# Editing a helical minibinder against a Bacillota phosphohydrolase

The surface this binder covers is built largely from loops of its target, a metal-dependent phosphohydrolase from Bacillota. One loop displays isoleucine and leucine side chains beside a helix end, another is rich in acidic residues, and a tyrosine-bearing loop lies at the edge. The 82-residue binder lays two helices across them.

Target sequence: MDINAAKEFIIKKHKGQIRLGGEAYSSHPIAVAELMRSKALSEETIITALFHDLLEDTDATEEEILDLSNQKVLKAVKLLTKYDGYVMNEYIDNIKMNKTALCVKLADRIHNLRCAIIANEQFKQKYIAETEKYYIPIGEGTIFEQDLLESLVELKKSL

Starting binder: SKIIRELIAALAILIYLIFRIRNALKIMKGIEADGGDGNGRRRRERSRRISRRLRYKLRELLREVFSAFREFIRLFREFISQ

Nothing here is measured; every structure and outcome is a prediction. Edits always refer to the binder, and each design is built on and compared with the incumbent, the best design so far.

## 1. Arg20Pro + Arg46Val

For Arg20Pro + Arg46Val, the predicted result is a large loss of binding. In the starting design, Arg20 on helix 1 forms a salt bridge with target Asp57, and Arg46 on helix 2 rests against target Thr61. The variant has no reliable pose. Both positive charges go, and proline may also disrupt the helix.

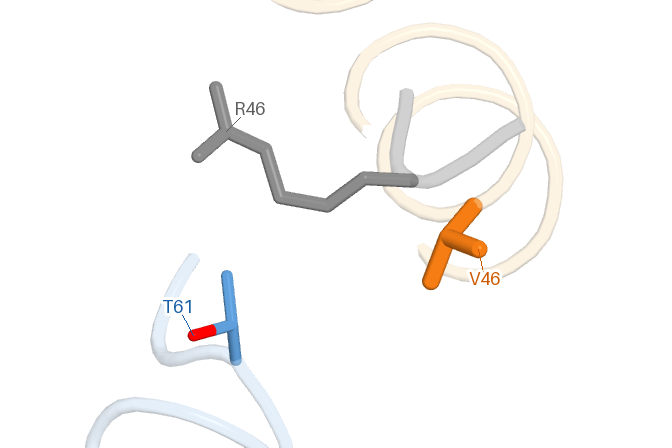
Arg46Val near target Thr61, overlaid on the incumbent's pose, with the old side chain gray, the new one orange and target residues blue. In every panel, a dashed line is a polar contact in that particular model; the discussion ignores those that don't recur across predictions.

## 2. Arg20Leu + Glu64Arg

Once Arg20Leu + Glu64Arg is made, the binder is expected to hold the target far more loosely. No convincing pose emerges. Leucine suits a helix but cannot pair with target Asp57, so the missing salt bridge is a plausible cause. The charge reversal at Glu64, which only grazes target Lys126 from helix 2, may also contribute.

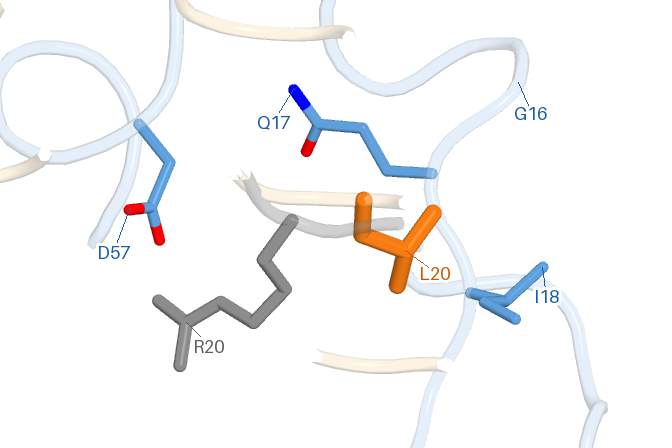
Arg20Leu overlaid on the incumbent's pose, near target Gln17, Ile18 and Asp57.

## 3. Arg53Phe + Ser67Leu

With Arg53Phe + Ser67Leu, the modelled interaction suffers badly, and the binder's placement becomes uncertain. Arg53 on helix 2 hydrogen-bonds to the backbone of target Leu55, Thr58 and Ala60, which a phenyl ring cannot do. Ser67 merely brushes target Gln122, making the arginine the likelier loss.

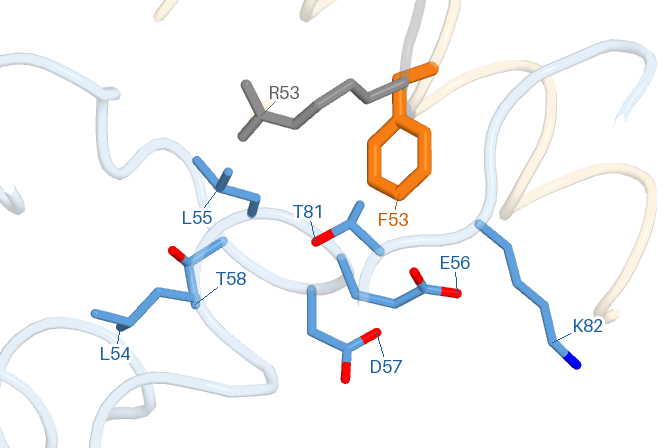
Arg53Phe overlaid on the incumbent's pose, beside target Leu55 and Thr58.

## 4. Ala10Thr + Asn23His + Tyr56Gly

Ala10Thr + Asn23His + Tyr56Gly leaves predicted affinity about level, and the incumbent stays. On helix 1, Thr10 and His23 add hydrogen bonds to target Asn120 and Gln17, respectively. On helix 2, glycine gives up Tyr56's packing against target Lys82, Tyr83, Asp84 and Tyr86, while binder Arg53 loses two backbone bonds. Either gains offset losses or the tyrosine matters less than it appears to.

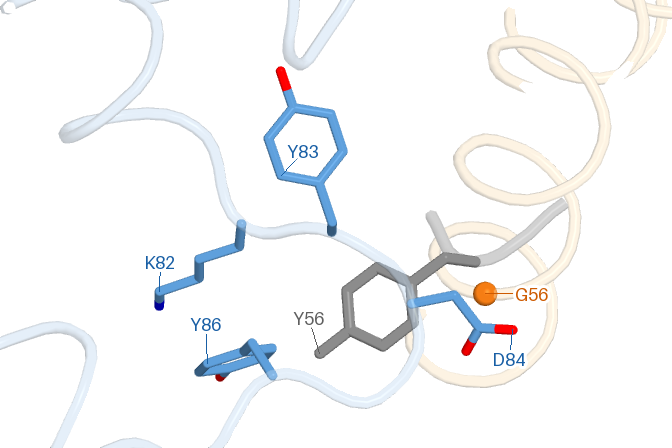
Tyr56Gly beside target Lys82, Tyr83, Asp84 and Tyr86.

## 5. Ile31Leu + Glu60Asp + Glu64Leu

Computed binding for Ile31Leu + Glu60Asp + Glu64Leu falls far below the incumbent's. Ile31 on helix 1 originally packs against target Asp59, and Glu60 on helix 2 sits near the like charge of target Glu56. The pose shifts, no edited residue keeps a steady contact, and binder Tyr56 leaves target Lys82. These modest contacts do not readily explain so large a drop.

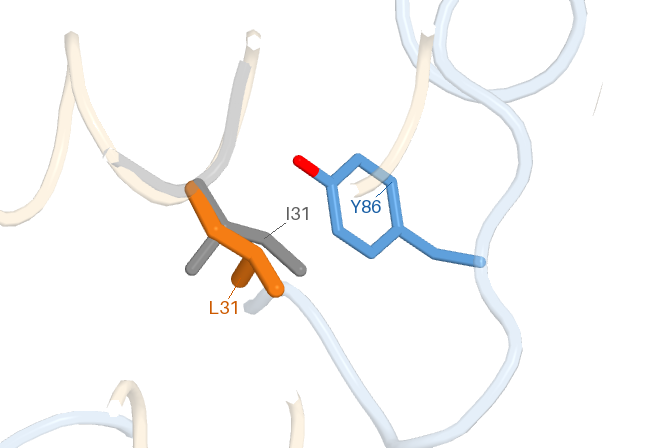
Ile31Leu with target Tyr86, the old binder overlaid on the new pose.

## 6. Ile13Leu + Ile27Arg

With Ile13Leu + Ile27Arg in place, the binder is predicted to grip more tightly, and both edits are carried forward. Both lie on helix 1. Leu13 keeps the hydrophobic contacts with target Leu20 and Phe123 but lets go of target Ala119 and Asn120.

Where Ile27 simply lies against target Thr58 and Asp59, Arg27 forms a salt bridge with that aspartate, packs against target Gln17 and hydrogen-bonds to the backbone of target Lys13 and Lys15. Binder Tyr16 and Asn23 also gain contacts. A long, charged donor seems better suited to this polar spot, though neither edit is tested alone.

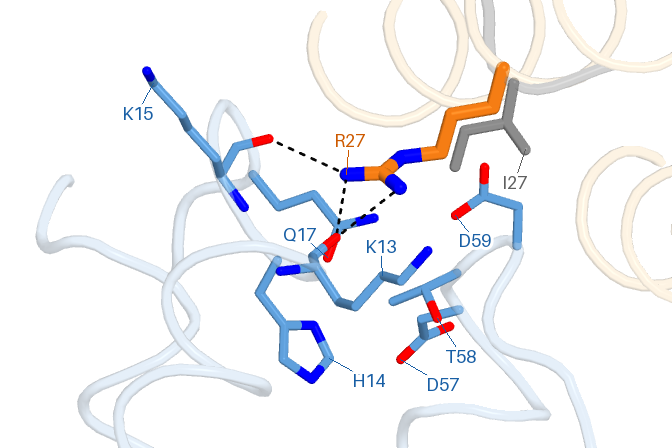
Ile27Arg among target Lys13, Lys15, Gln17, Thr58 and Asp59.

## 7. Tyr56Met + Glu64Ala

The predicted interaction suffers severely with Tyr56Met + Glu64Ala, and no dependable pose remains. The ring that packs against target Lys82, Tyr83 and Asp84 is gone, but design 4 tolerates losing it. Glu64 has no steady target contact, yet all three designs replacing it fare very poorly. It may matter indirectly; the contacts do not say how.

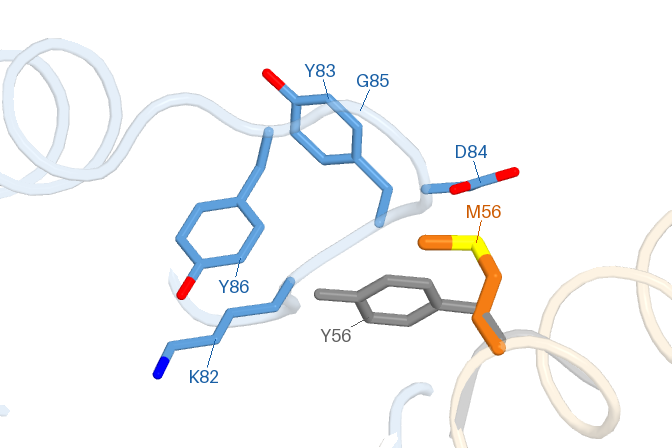
Tyr56Met overlaid on the incumbent's pose, beside target Lys82, Tyr83 and Asp84.

## 8. Lys2Glu + Arg20Lys + Tyr56Ile

Lys2Glu + Arg20Lys + Tyr56Ile brings a large loss in predicted affinity, with no trustworthy pose. At the start of helix 1, Lys2 pairs with target Glu121, which a glutamate would tend to repel. Lys20 keeps the charge facing target Asp57 but lacks arginine's reach and forked hydrogen bonding, and β-branched Ile56 is a poor stand-in for a ring. Any of these could contribute.

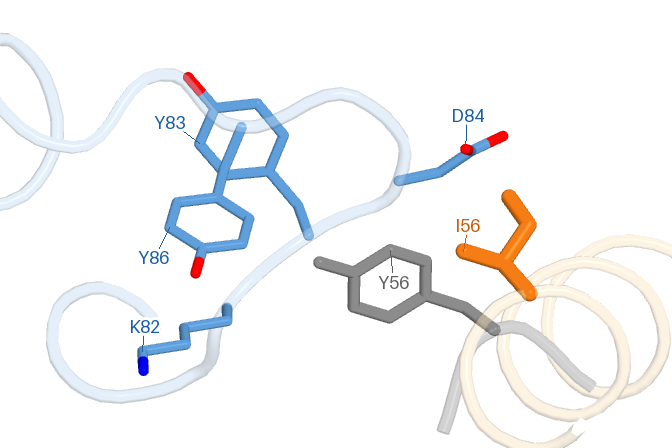
Tyr56Ile near target Lys82, Tyr83, Asp84 and Tyr86.

## 9. Tyr16Glu + Arg46Thr + Leu54His

For Tyr16Glu + Arg46Thr + Leu54His, the computed result is much weaker binding, without a credible pose. Tyr16 on helix 1 covers target Ile18, Arg19 and Leu20, a largely greasy patch that probably suits a ring better than a carboxylate. Arg46 contacts target Thr61 and here also pairs with target Glu63, as threonine cannot. Binder Leu54 only skims the acidic loop from helix 2.

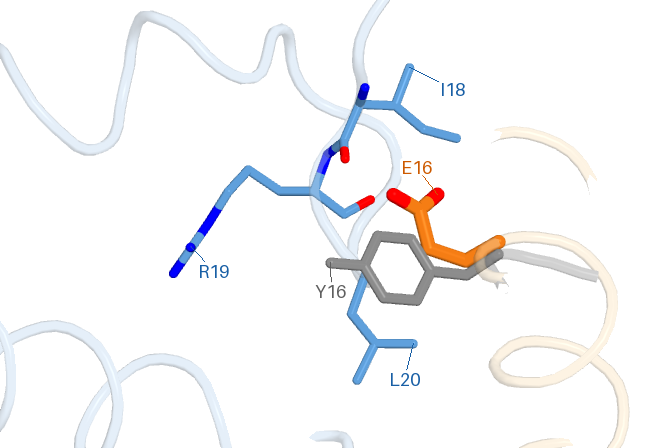
Tyr16Glu overlaid on the incumbent's pose, against target Ile18, Arg19 and Leu20.

## 10. Ala12Arg + Phe19Asn + Gly30Arg

Once Ala12Arg + Phe19Asn + Gly30Arg is made, the binder is expected to hold on more firmly, and this becomes the incumbent. All three sit on helix 1. Ala12 hardly reaches target Leu20, whereas Arg12 packs against it and target Ile118, also bonding to the latter's backbone. Asn19 retains phenylalanine's contact with target Ile18 and adds hydrogen bonds to the backbone of target Gly16 and Ile18.

Arg30, at a position with no steady contact before, takes over the salt bridge to target Asp59. Binder Arg27 now packs against target Thr58 and Asp59, and binder Asn23 loses its bond to target Gln17. Satisfying exposed target backbone plausibly helps, but the credit belongs to the set.

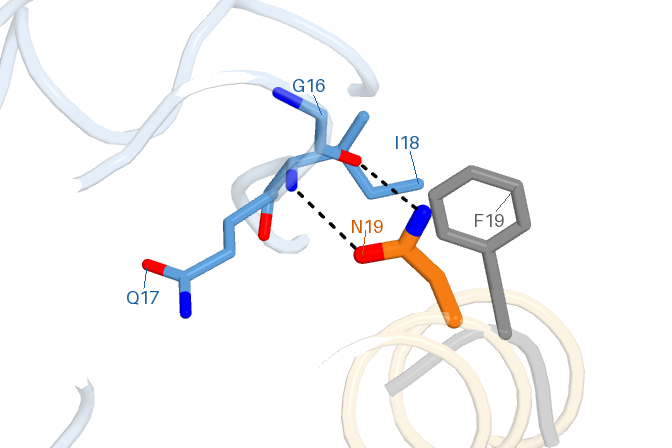
Phe19Asn beside target Gly16, Gln17 and Ile18.

## 11. Lys2Tyr + Leu7Met + Asn23His

The modelled interaction weakens with Lys2Tyr + Leu7Met + Asn23His. Tyr2 trades the salt bridge with target Glu121 for a hydrogen bond, and binder position 7 makes no steady contact either way. His23 bonds to target Gln17 and the Lys15 backbone instead of the Gly16 backbone, while binder Arg27 loses its contacts with target Lys15 and Gln17. The histidine may be competing with an arginine absent from design 4.

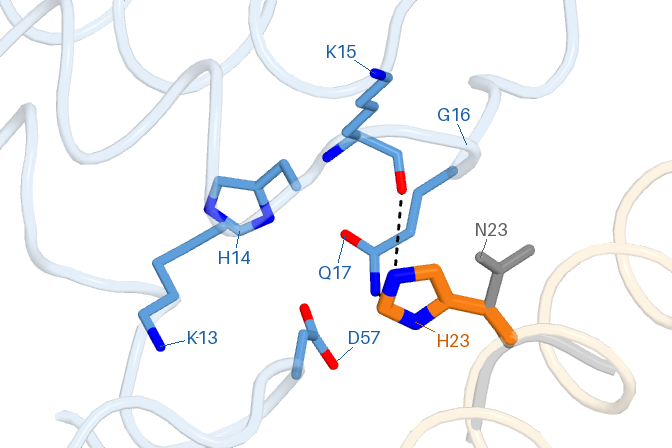
Asn23His near target Lys15, Gly16 and Gln17.

## 12. Lys2Tyr + Ile15Arg + Arg53Gln

Lys2Tyr + Ile15Arg + Arg53Gln lowers predicted affinity. Tyr2 hydrogen-bonds to target Glu121 and packs against it. Arg15, newly engaged from helix 1, reaches target Ile18 and the backbone of target Leu20. Gln53, however, abandons arginine's three backbone bonds in the acidic loop and lies against target Tyr83 and Asp84. Binder Arg27 moves toward that loop, and Arg12, Tyr16 and Asn23 each lose a contact. The new contacts apparently do not compensate.

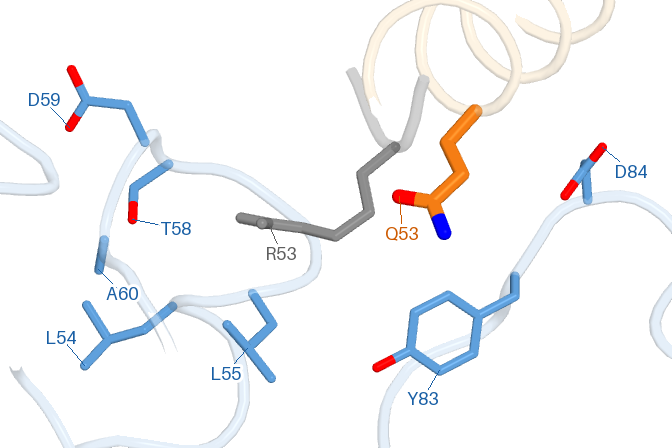
Arg53Gln with target Leu55, Thr58, Ala60, Tyr83 and Asp84.

## 13. Glu6Arg + Ala10Ser + Glu71Gln

For Glu6Arg + Ala10Ser + Glu71Gln, binding is predicted to fall short of the incumbent's. Arg6 on helix 1 turns a like-charge encounter with target Glu121 into a salt bridge, but loses glutamate's packing and backbone bond, and binder Lys2 loses its own bridge there. Ser10, like alanine, scarcely meets target Asn120. Gln71 on helix 2 gives up a hydrogen bond and packing with target Gln122. Fixing an apparent charge clash seems to buy less than is lost.

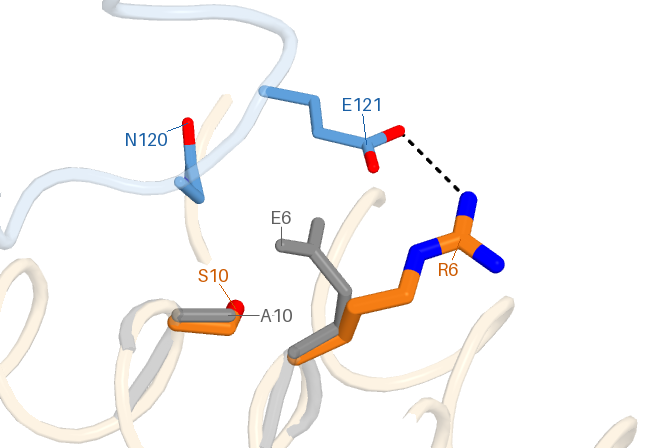
Glu6Arg and Ala10Ser near target Asn120 and Glu121.

## 14. Lys2Tyr + Ile15Arg + Ser67Glu

With Lys2Tyr + Ile15Arg + Ser67Glu, the expected grip is about as tight as that of the incumbent, which stays. Tyr2 again hydrogen-bonds to target Glu121, Arg15 again reaches target Ile18 and Leu20, and Glu67 only grazes target Gln122 and Lys126. The first two edits are shared with design 12, which points to Arg53Gln as the cost there, unless Glu67 helps here.

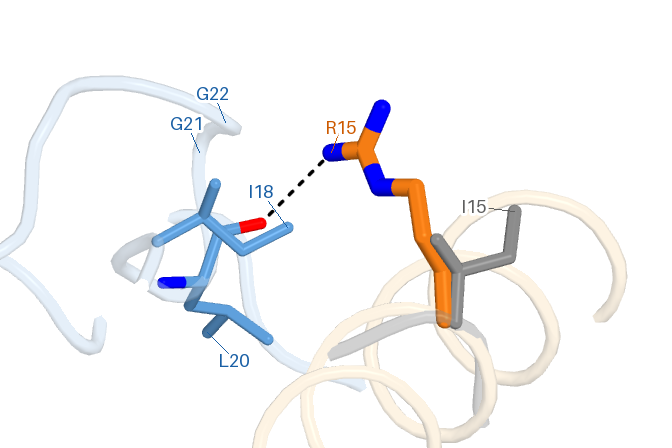
Ile15Arg near target Ile18 and Leu20.

## 15. Tyr16Lys + Arg53Met + Lys57Tyr

The computed interaction deteriorates sharply with Tyr16Lys + Arg53Met + Lys57Tyr, leaving no reliable pose. Lys16 puts a charge on the target's hydrophobic patch, Met53 cannot donate arginine's hydrogen bonds, and Tyr57 on helix 2 cannot form lysine's salt bridges with target Glu56 and Asp57. Their separate costs are unknown.

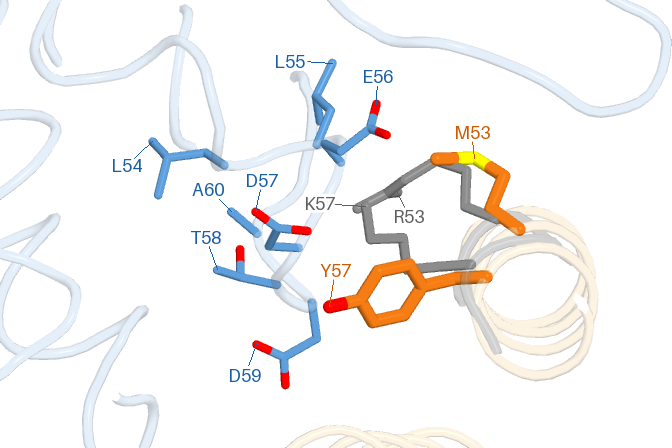
Arg53Met and Lys57Tyr overlaid on the incumbent's pose, along target Leu55 to Ala60.

## 16. Ile50Lys + Arg53Gln

Ile50Lys + Arg53Gln gives a loss in predicted affinity. Lys50, one turn away on helix 2, keeps isoleucine's packing against target Asp59 and takes over Arg53's bonds to the backbone of target Leu55, Thr58 and Ala60. Gln53 rests on target Tyr83. Meanwhile binder Arg27 leaves target Lys13, Lys15 and Gln17 for Asp57. Restoring the same bonds from another position appears insufficient, perhaps because other contacts rearrange.

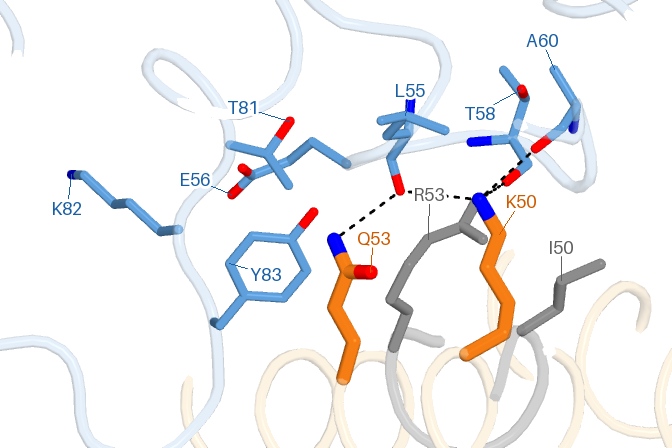
Arg53Gln and Ile50Lys near target Leu55, Thr58, Ala60 and Tyr83.

## 17. Arg30Tyr + Leu54Ile + Glu71Met

For Arg30Tyr + Leu54Ile + Glu71Met, the modelled result is weaker binding. Tyr30 loses the salt bridge and hardly contacts target Asp59, and Ile54 loses a faint touch on target Thr58. Met71 packs against target Asn120 and Gln122 without glutamate's hydrogen bond. Giving up these polar pairings is a plausible cause.

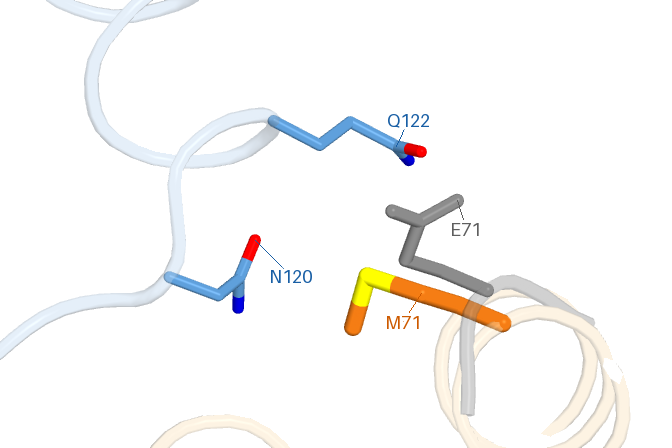
Glu71Met beside target Asn120 and Gln122.

## What the target asks of a binder

Design 10 is the best overall, with a confidently modelled interface and better predicted binding than the start. It carries Ala12Arg, Ile13Leu, Phe19Asn, Ile27Arg and Gly30Arg.

Final binder: SKIIRELIAALRLLIYLINRIRNALKRMKRIEADGGDGNGRRRRERSRRISRRLRYKLRELLREVFSAFREFIRLFREFISQ

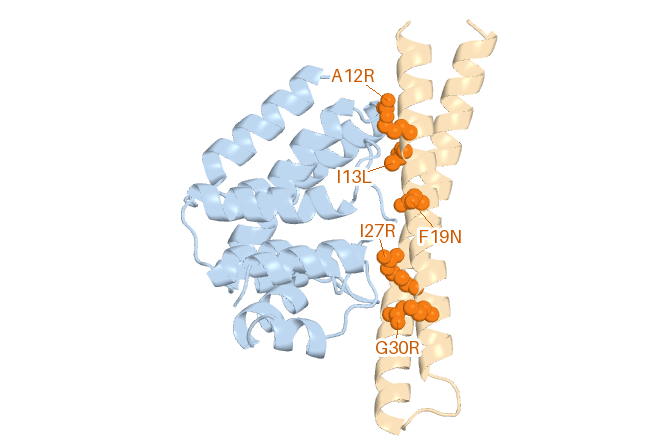
The final complex, with the target pale blue, the binder pale orange and side chains that differ from the start as orange spheres.

The predictions favor positive charge along the target's acidic loop: binder Arg20 and Lys57 at target Asp57, Arg30 at target Asp59, and Arg46 near target Thr61 and Glu63. They also favor hydrogen-bond donors that reach exposed target backbone, especially binder Arg53, along with Arg12, Asn19 and Arg27. The patch formed by target Ile18, Leu20 and Phe123 suits hydrophobic cover from binder Leu13 and Tyr16, while binder Glu71 offers an acceptor to target Gln122.

They argue against charge at binder position 16, replacing Arg20 or Arg53, bulk at position 23 beside Arg27 and, for unclear reasons, changing Glu64. Because every design combines edits, each of these preferences remains an inference.